# Mutating a three-helix minibinder against CEACAM7

The surface of human CEACAM7 that this binder covered was a patch of β-strands and adjoining loops, with leucine, valine and isoleucine side chains lying among small polar residues. The binder was a three-helix protein of 64 residues.

Target sequence: TNIDVVPFNVAEGKEVLLVVHNESQNLYGYNWYKGERVHANYRIIGYVKNISQENAPGPAHNGRETIYPNGTLLIQNVTHNDAGIYTLHVIKENLVNEEVTRQFYVFSEPPKPSITSNNFNPVENKDIVVLTCQPETQNTTYLWWVNNQSLLVSPRLLLSTDNRTLVLLSATKNDIGPYECEIQNPVGASRSDPVTLNVRYESVQAS

Starting binder sequence: DFEERLDAFIERAAGLLRELTDDPDVQRLIARILVEQVIARGEAGDDPDALFEIAYERLRARLQ

A model of the two together, with the target as the first chain:
């Protein structure tokens, strides 16, 4: 028996299918369990195939799970507590039952980031600018966009190793922006509102 | 201790860092980024003295 998890990384509030592919004959039914082992207290839901062809909710059932006649399990409105390992117990006539485990992970959508800075009004060729993508998050990737294009590496830029902090060592008129940062995780991406710099001339004599 | 070595690097590079900014928090940020880049690129291998030396040269080169 093979099980495909769709998707392996599930956004909170969405659904996951544990799709069962089983070509075996003479099955009595299926039971799904939360965890690595078959244990009566963790039975979620089962399907009785040969006698009554009906669903059999277990003590771990919470109303968000549906089992199909082929053993496929649907979990709707997924929460972080749903993440982890699930065991399918295939009940066969020959007393050699089959156990197959799969897992999925649950993530919240990334938060919409904002860009903070030490100085939105730099003097050209003089002032350093630090742009930070907030908030700091775990298990995420940060990206920067300048003028609607991916950030290009240059000698005037420093980018922290986690890509969250962008340092302009010397601001120029070409550095006005707009700047956007993006937080990505396995289930989505969220991009900041654009930010521009007010780049000022070095010095101007009063006239 | 990495933070102690970073503090020593900042003291050594104080003149160069002040050319960029008078803000000590930004000076530390720049120093940390440069050192962490040398680590991430594997440029110093297992030699911690080389790590800070490469970072120093890179800071100096960026001011040229």
């Amino acid at each position: 028996t093979n099980i495909d998890v769709v998707p392996f990384n599930v956004a909170e509030g969405k659904e996951v299918l544990l799709v069962v592919h089983n070509e075996s004959q003479n099955l009595y039914g299926y039971n799904w369990y939360k965890g690595e082992r078959v244990h009566a207290n963790y039975r979620i839901i089962g399907y009785v195939k040969n006698i009554s062809q009906e669903n059999a909710p277990g003590p771990a059932h919470n109303g968000r799970e549906t089992i199909y006649p082929n053993g496929t399990l649907l979990i709707q409105n997924v929460t972080h507590n749903d993440a982890g390992i699930y065991t399918l117990h295939v009940i066969k006539e020959n007393l050699v039952n089959e156990e197959v485990t799969r897992q999925f992970y649950v993530f919240s959508e990334p938060p919409k980031p904002s860009i903070t800075s030490n100085n939105f009004n730099p003097v050209e060729n003089k002032d350093i600018v630090v742009l930070t993508c907030q908030p700091e998050t775990q298990n995420t990737t940060y990206l920067w966009w300048v003028n609607n294009q991916s950030l290009l590496v240059s000698p005037r830029l420093l980018l922290s190793t986690d890509n969250r902090t962008l340092v302009l060592l010397s601001a120029t008129k070409n550095d006005i922006g707009p700047y956007e940062c993006e937080i990505q995780n396995p289930v989505g991406a969220s991009r900041s509102d654009p930010v521009t710099l007010n780049v000022r001339y070095e010095s101007v004599q009063a006239s | 201790d990495f933070e102690e070595r970073l503090d020593a690097f900042i003291e050594r590079a104080a003149g160069l860092l002040r050319e960029l900014t008078d803000d000590p928090d930004v000076q530390r940020l720049i120093a940390r980024i440069l050192v962490e880049q040398v680590i991430a690129r594997g440029e110093a291998g297992d030699d911690p003295d080389a790590l800070f030396e490469i970072a120093y040269e890179r800071l100096r080169a960026r001011l040229q």

All structures and all changes in binding were computed, and none was confirmed by measurement.

In the starting model, helix 2 supplied most of the contacts. Binder V26 lay against target I128 and V130, and binder L29 against V130 and T165. Binder I30, I33 and L34 gathered around target L158, while binder Q37 hydrogen-bonded to the backbone of target L159. Helix 1 contributed L20 and helix 3 contributed R62. Each variant was built on the working design, the best one up to that point, and compared with it.

## L51→V

Binder L51, in helix 3, had no steady contact with the target. The prediction was that adding L51→V should make binding slightly tighter. Valine made no steady contact either, so the interface did not explain the gain. The mutation entered the working design.

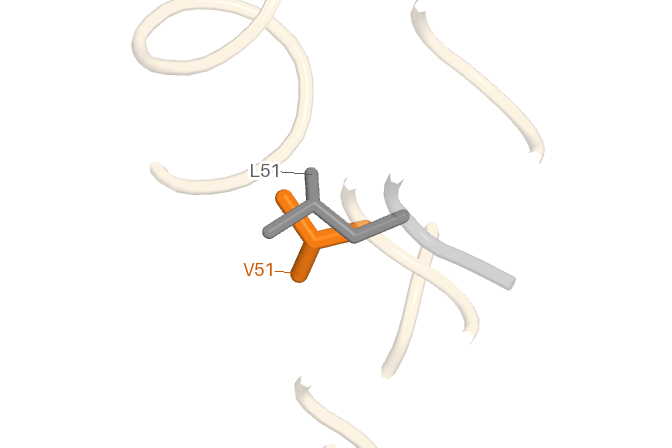
L51→V, with the old side chain gray and the new one orange; target residues, blue in close-ups, are too distant to appear here. Each close-up shows one of several predicted models, with close polar atoms joined by dashes; the text counts only contacts that most of the models share.

## T21→S

Binder T21, in the loop after helix 1, rested against target I128. T21→S was expected to leave affinity essentially intact, and it was not kept. Serine only grazed I128, which suggested that the threonine methyl contributed little.

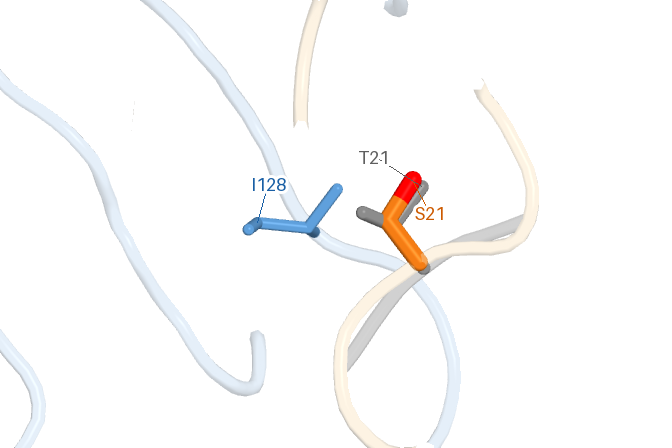
T21→S beside target I128.

## L29→A

In helix 2, binder L29 touched target V130 and T165. Where L29→A was made, predicted affinity was preserved. Alanine still reached V130, while binder I33 picked up T165, and binder V26 and A40 met target N118 and T161. These gains may have offset the smaller side chain. The working design retained leucine.

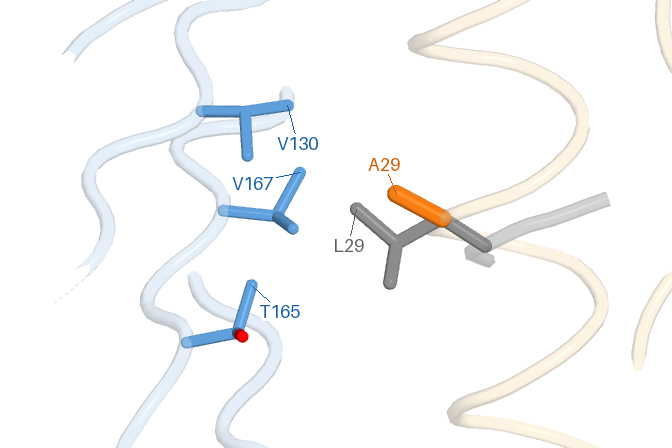
L29→A with target V130, T165 and V167.

## I30→W

Binder I30 sat on the contact face of helix 2, against target L158. Adding I30→W was predicted to make binding far weaker, and it was dropped. The binder could no longer be placed reliably, probably because the indole was too large for the space between helix and sheet.

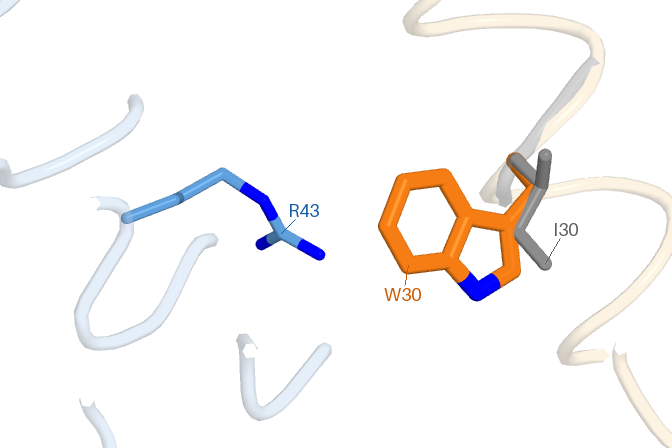
I30→W near target R43, with the old binder laid onto the new pose.

## Q37→F

Further along helix 2, binder Q37 hydrogen-bonded to the backbone of target L159. Q37→F was expected to lower affinity slightly, so glutamine stayed. No trustworthy arrangement of the complex emerged, but phenylalanine cannot supply that side-chain hydrogen bond, a plausible source of the loss.

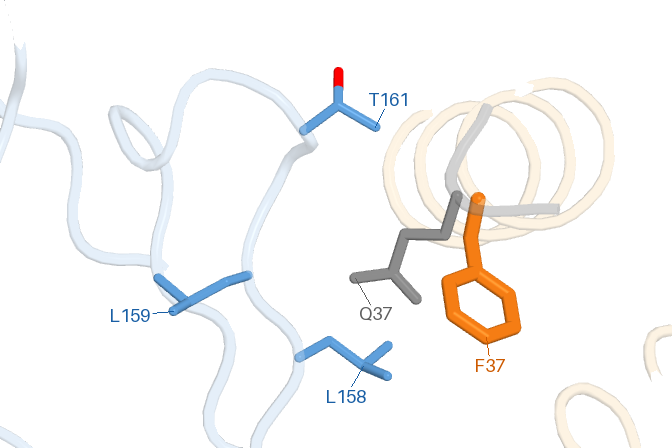
Q37→F with target L158, L159 and T161.

## T21→M/I33→Q/L34→Y

Binder T21 touched target I128 from its loop. In helix 2, I33 covered target L158 and S160, and L34 grazed L158. Where these three mutations were made, computed affinity fell, and they were discarded. The binding geometry became uncertain. A polar glutamine against L158 might have been costly, but its effect could not be separated from the others.

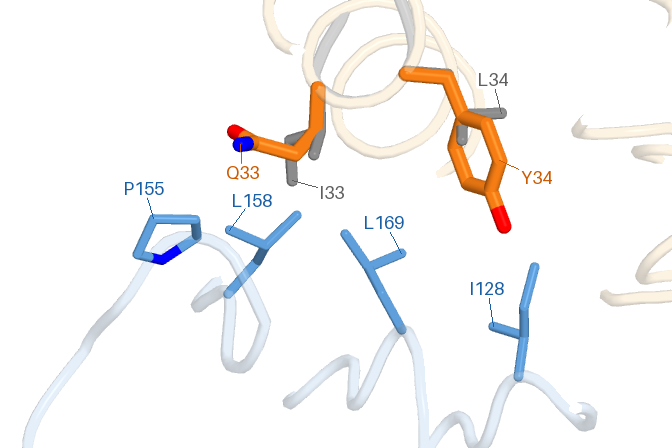
I33→Q/L34→Y with target I128, P155, L158 and L169, the old binder superposed on the new pose.

## L34→G/E36→S/Q37→F

Along helix 2, binder L34 and E36 lightly touched target L158 and T161, respectively, and Q37 bonded to the target's L159 backbone. Adding this trio was predicted to make binding far weaker, and it was not kept. No convincing complex was found. The loss exceeded that from Q37→F alone, perhaps because glycine both removed a hydrophobic side chain and loosened the helix.

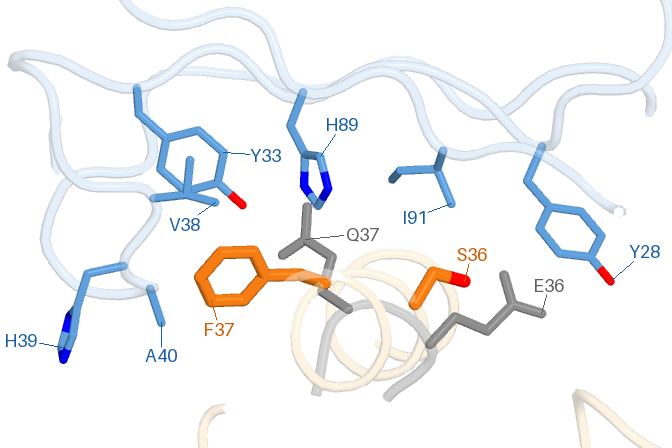
E36→S/Q37→F near target Y28, Y33, H39 and H89, with the old binder laid onto the new pose.

## L20→V/E36→N/R62→F

Binder L20 in helix 1 lay on target L169, and E36 in helix 2 brushed target T161. From helix 3, R62 bonded to the backbones of target P155 and L157 and leaned on L158. Together these mutations were expected to lower affinity, and they were set aside. The binder's placement was unresolved. Losing the arginine's hydrogen bonds was one possible cause, though no mutation was isolated.

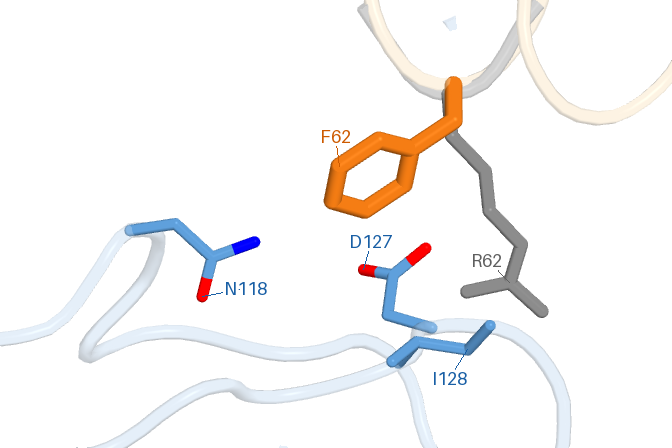
R62→F near target N118, D127 and I128, with the old binder superposed on the new pose.

## L29→N/L34→M/R62→F

Binder L29 contacted target V130 and T165, binder L34 skimmed L158, and binder R62 held the P155 and L157 backbones while touching L158. Where this combination was made, modelled affinity declined, and the working design stood. The new contacts could not be read with confidence. R62→F was shared with the preceding variant, but a polar asparagine facing V130 could equally have been responsible.

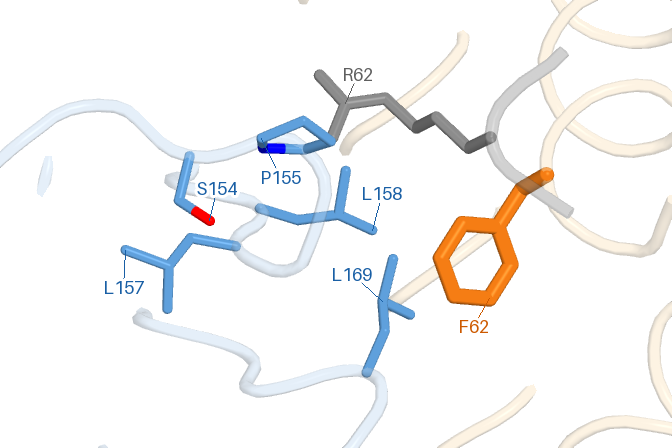
R62→F with target S154, P155, L157, L158 and L169.

## E36→S

Binder E36 lay at the rim of the interface, just reaching target T161. By prediction, adding E36→S alone should make binding about the same, and it was not adopted. Serine kept the faint contact. Elsewhere, the bonds to target L159 and P155 disappeared, while binder R58 and R62 found the backbones of target L157 and K126, possibly an even exchange.

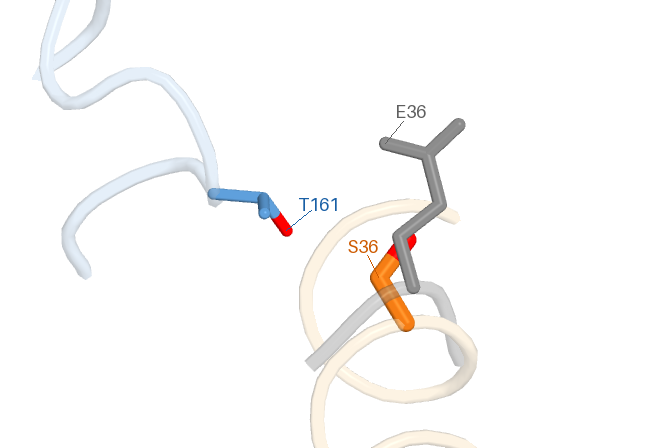
E36→S beside target T161.

## L20→M

Binder L20 reached from helix 1 to target L169. L20→M was expected to leave affinity intact, and leucine stayed. Methionine lightly touched both I128 and L169 on the target, so two glancing contacts apparently served about as well as one firmer one.

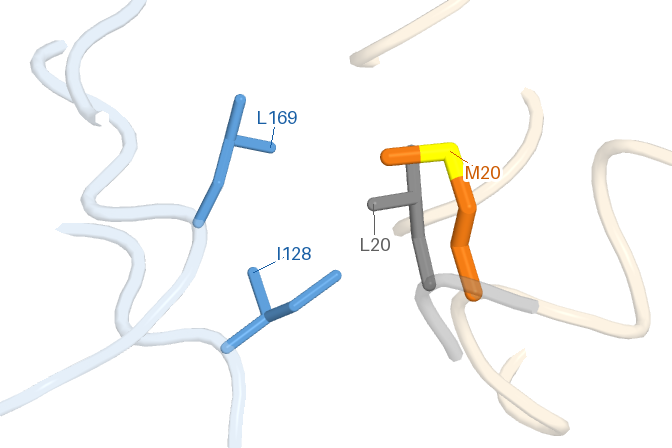
L20→M with target I128 and L169.

## R62→Y

Binder R62 tied helix 3 to the backbones of target P155 and L157 and lay against L158. Where R62→Y was made, predicted affinity climbed, and tyrosine joined the working design. It settled against target P155 and L169, and binder I30 also gained L169. Ring packing seemed able to more than repay the lost hydrogen bonds, a caution against blaming those bonds for the losses in the R62→F combinations.

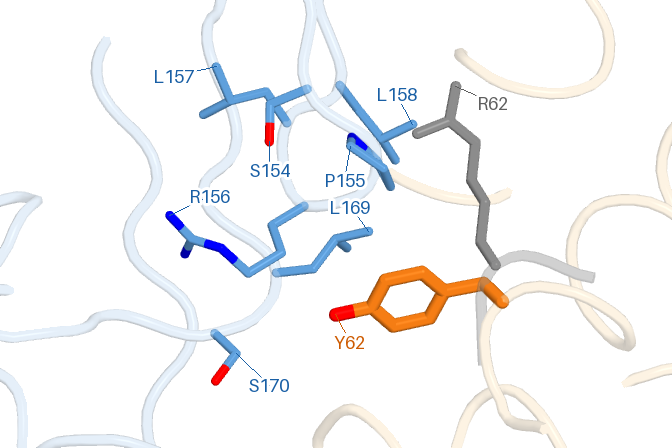
R62→Y among target P155, R156, L157, L158 and L169.

## L20→Y/Q37→N/Y62→R

Binder L20 now only skimmed target I128 and L169, binder Q37 bonded to the L159 backbone, and binder Y62 lay on P155 and L169. Adding these mutations, including the return to arginine, was predicted to make binding slightly tighter, and all three were carried forward.

Y20 pressed against target I128, N37 kept the L159 bond, and R62 bonded to the L157 backbone while touching L169. Binder I30 gained target I128 and V167, as binder T21 and V26 left I128. Since arginine had been less favorable than tyrosine, the gain plausibly came from position 20, position 37 or the combination.

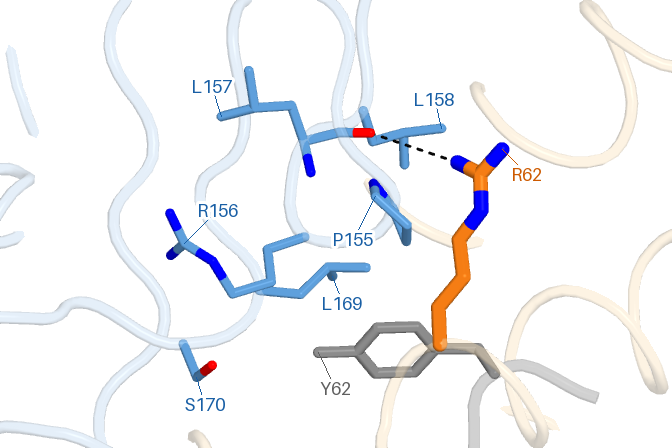
Y62→R among target P155, R156, L157, L158 and L169.

## E19→W

Binder E19, in helix 1, made only glancing contact with target K126. E19→W was expected to lower affinity sharply, and it was rejected. With no dependable model of the complex, the cause remained open. The glutamate may have offered electrostatic attraction to the lysine, or tryptophan may have been too bulky here.

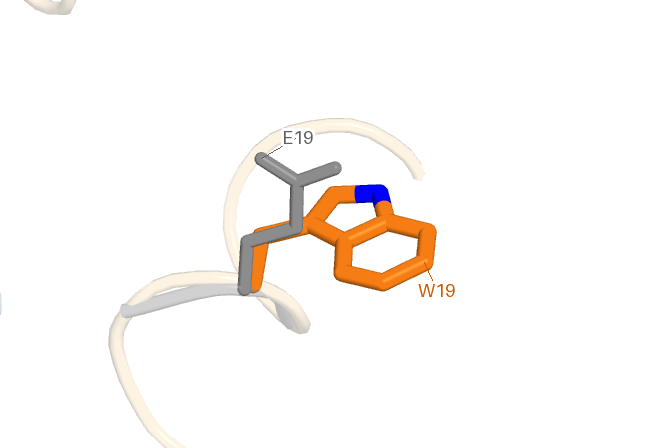
E19→W, with no target residue near enough to be drawn.

## N37→Q

Binder N37 hydrogen-bonded to the backbone of target L159. Where N37→Q was made, computed affinity fell, so asparagine was retained. Glutamine made the same bond, but binder I33 lost target L158 and T165, even as binder T21, V26 and L29 regained contacts. The extra methylene may have seated helix 2 less favorably on the sheet.

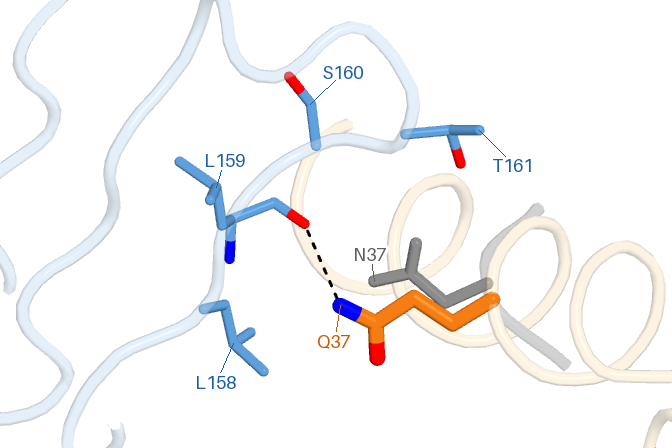
N37→Q with target L158, L159, S160 and T161.

## I33→A

Binder I33 spanned target L158, S160 and T165 from helix 2. Adding I33→A was predicted to make binding far weaker, and isoleucine stayed. The variant had no well-defined position on the target. Alanine probably left a gap in the middle of the interface, whereas the same truncation at binder position 29 had been tolerated.

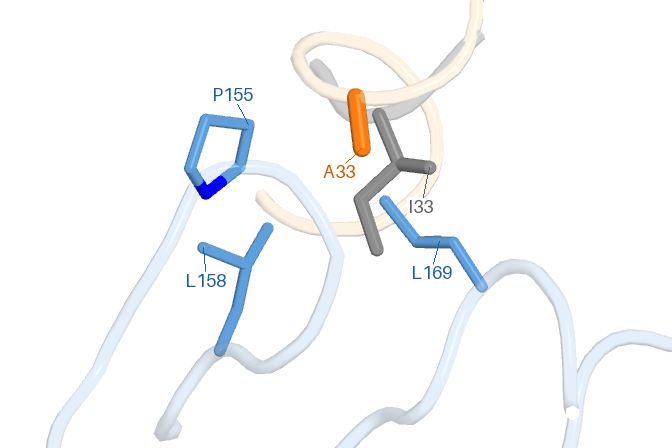
I33→A with target P155, L158 and L169, the old binder laid onto the new pose.

## E36→D

Binder E36 still only brushed target T161. E36→D was expected to raise affinity, and it became part of the working design. Aspartate touched T161 just as lightly, so the contacts did not explain the gain. Given that serine had been neutral in an earlier background, holding a negative charge closer to the helix may have mattered more than shortening alone.

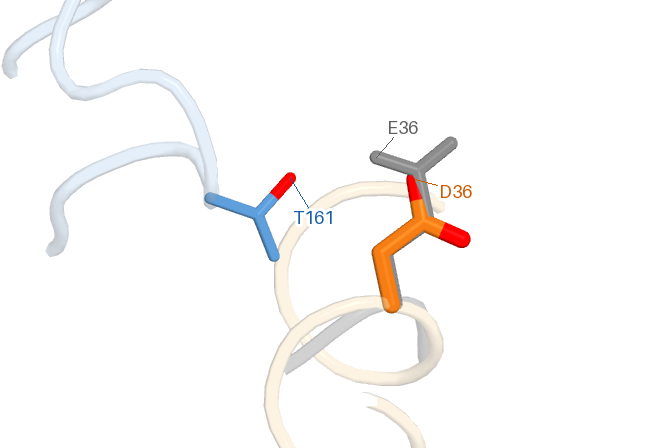
E36→D beside target T161.

## Y20→E

Binder Y20 lay across target K126 and I128. Where Y20→E was made, predicted affinity probably slipped, though the result was uncertain, and tyrosine was kept. Glutamate touched I128 but no longer packed against K126, while binder T21, V26 and L29 gained contacts. A broad ring may have suited this loop better than a charge complementary to the lysine.

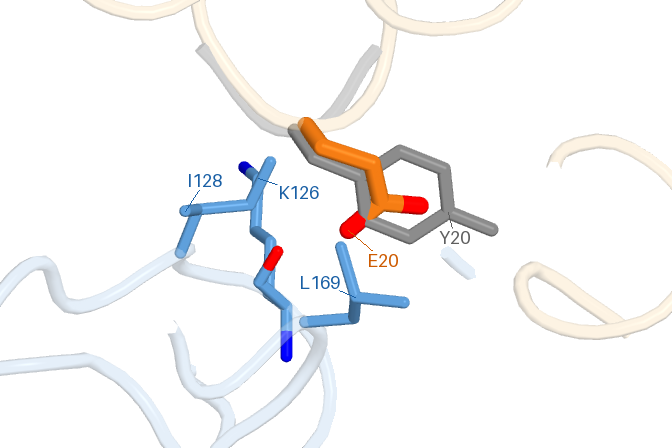
Y20→E with target K126, I128 and L169.

## The resulting binder and its site

The best design overall carried L20→Y/E36→D/Q37→N/L51→V. It was predicted to bind far better than the starting binder, with moderate confidence in the modelled interface.

Final binder sequence: DFEERLDAFIERAAGLLREYTDDPDVQRLIARILVDNVIARGEAGDDPDAVFEIAYERLRARLQ

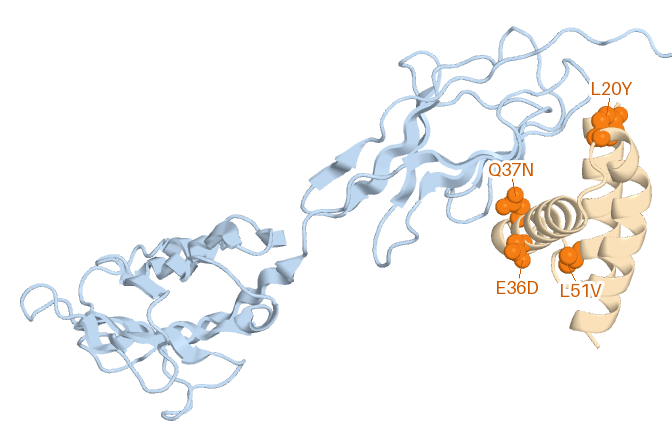
The whole final complex, with the target pale blue, the binder pale orange and the side chains that differ from the start as orange spheres.

The predictions favored an aliphatic face on helix 2, with binder I30 on target I128 and V167, binder I33 on L158, S160 and T165, and binder L34 beside L158. Size appeared to matter at this center, while binder position 29, over target V130, accepted either leucine or alanine.

Around that center, the predictions favored a short amide at binder position 37, where asparagine bonded to the target's L159 backbone and outperformed glutamine, and aspartate over glutamate at position 36. Position 62 could use arginine to bond to the target's L157 backbone or tyrosine to cover P155 and L169, with tyrosine ahead in the only direct comparison. At position 20, tyrosine against target K126 and I128 was probably preferable to glutamate.

The single mutations most strongly disfavored were enlarging binder I30 to tryptophan, trimming I33 to alanine and replacing E19 with tryptophan. In these models, CEACAM7 was best served by medium-sized hydrophobic side chains over its strands, flanked by polar groups that reached its exposed backbone.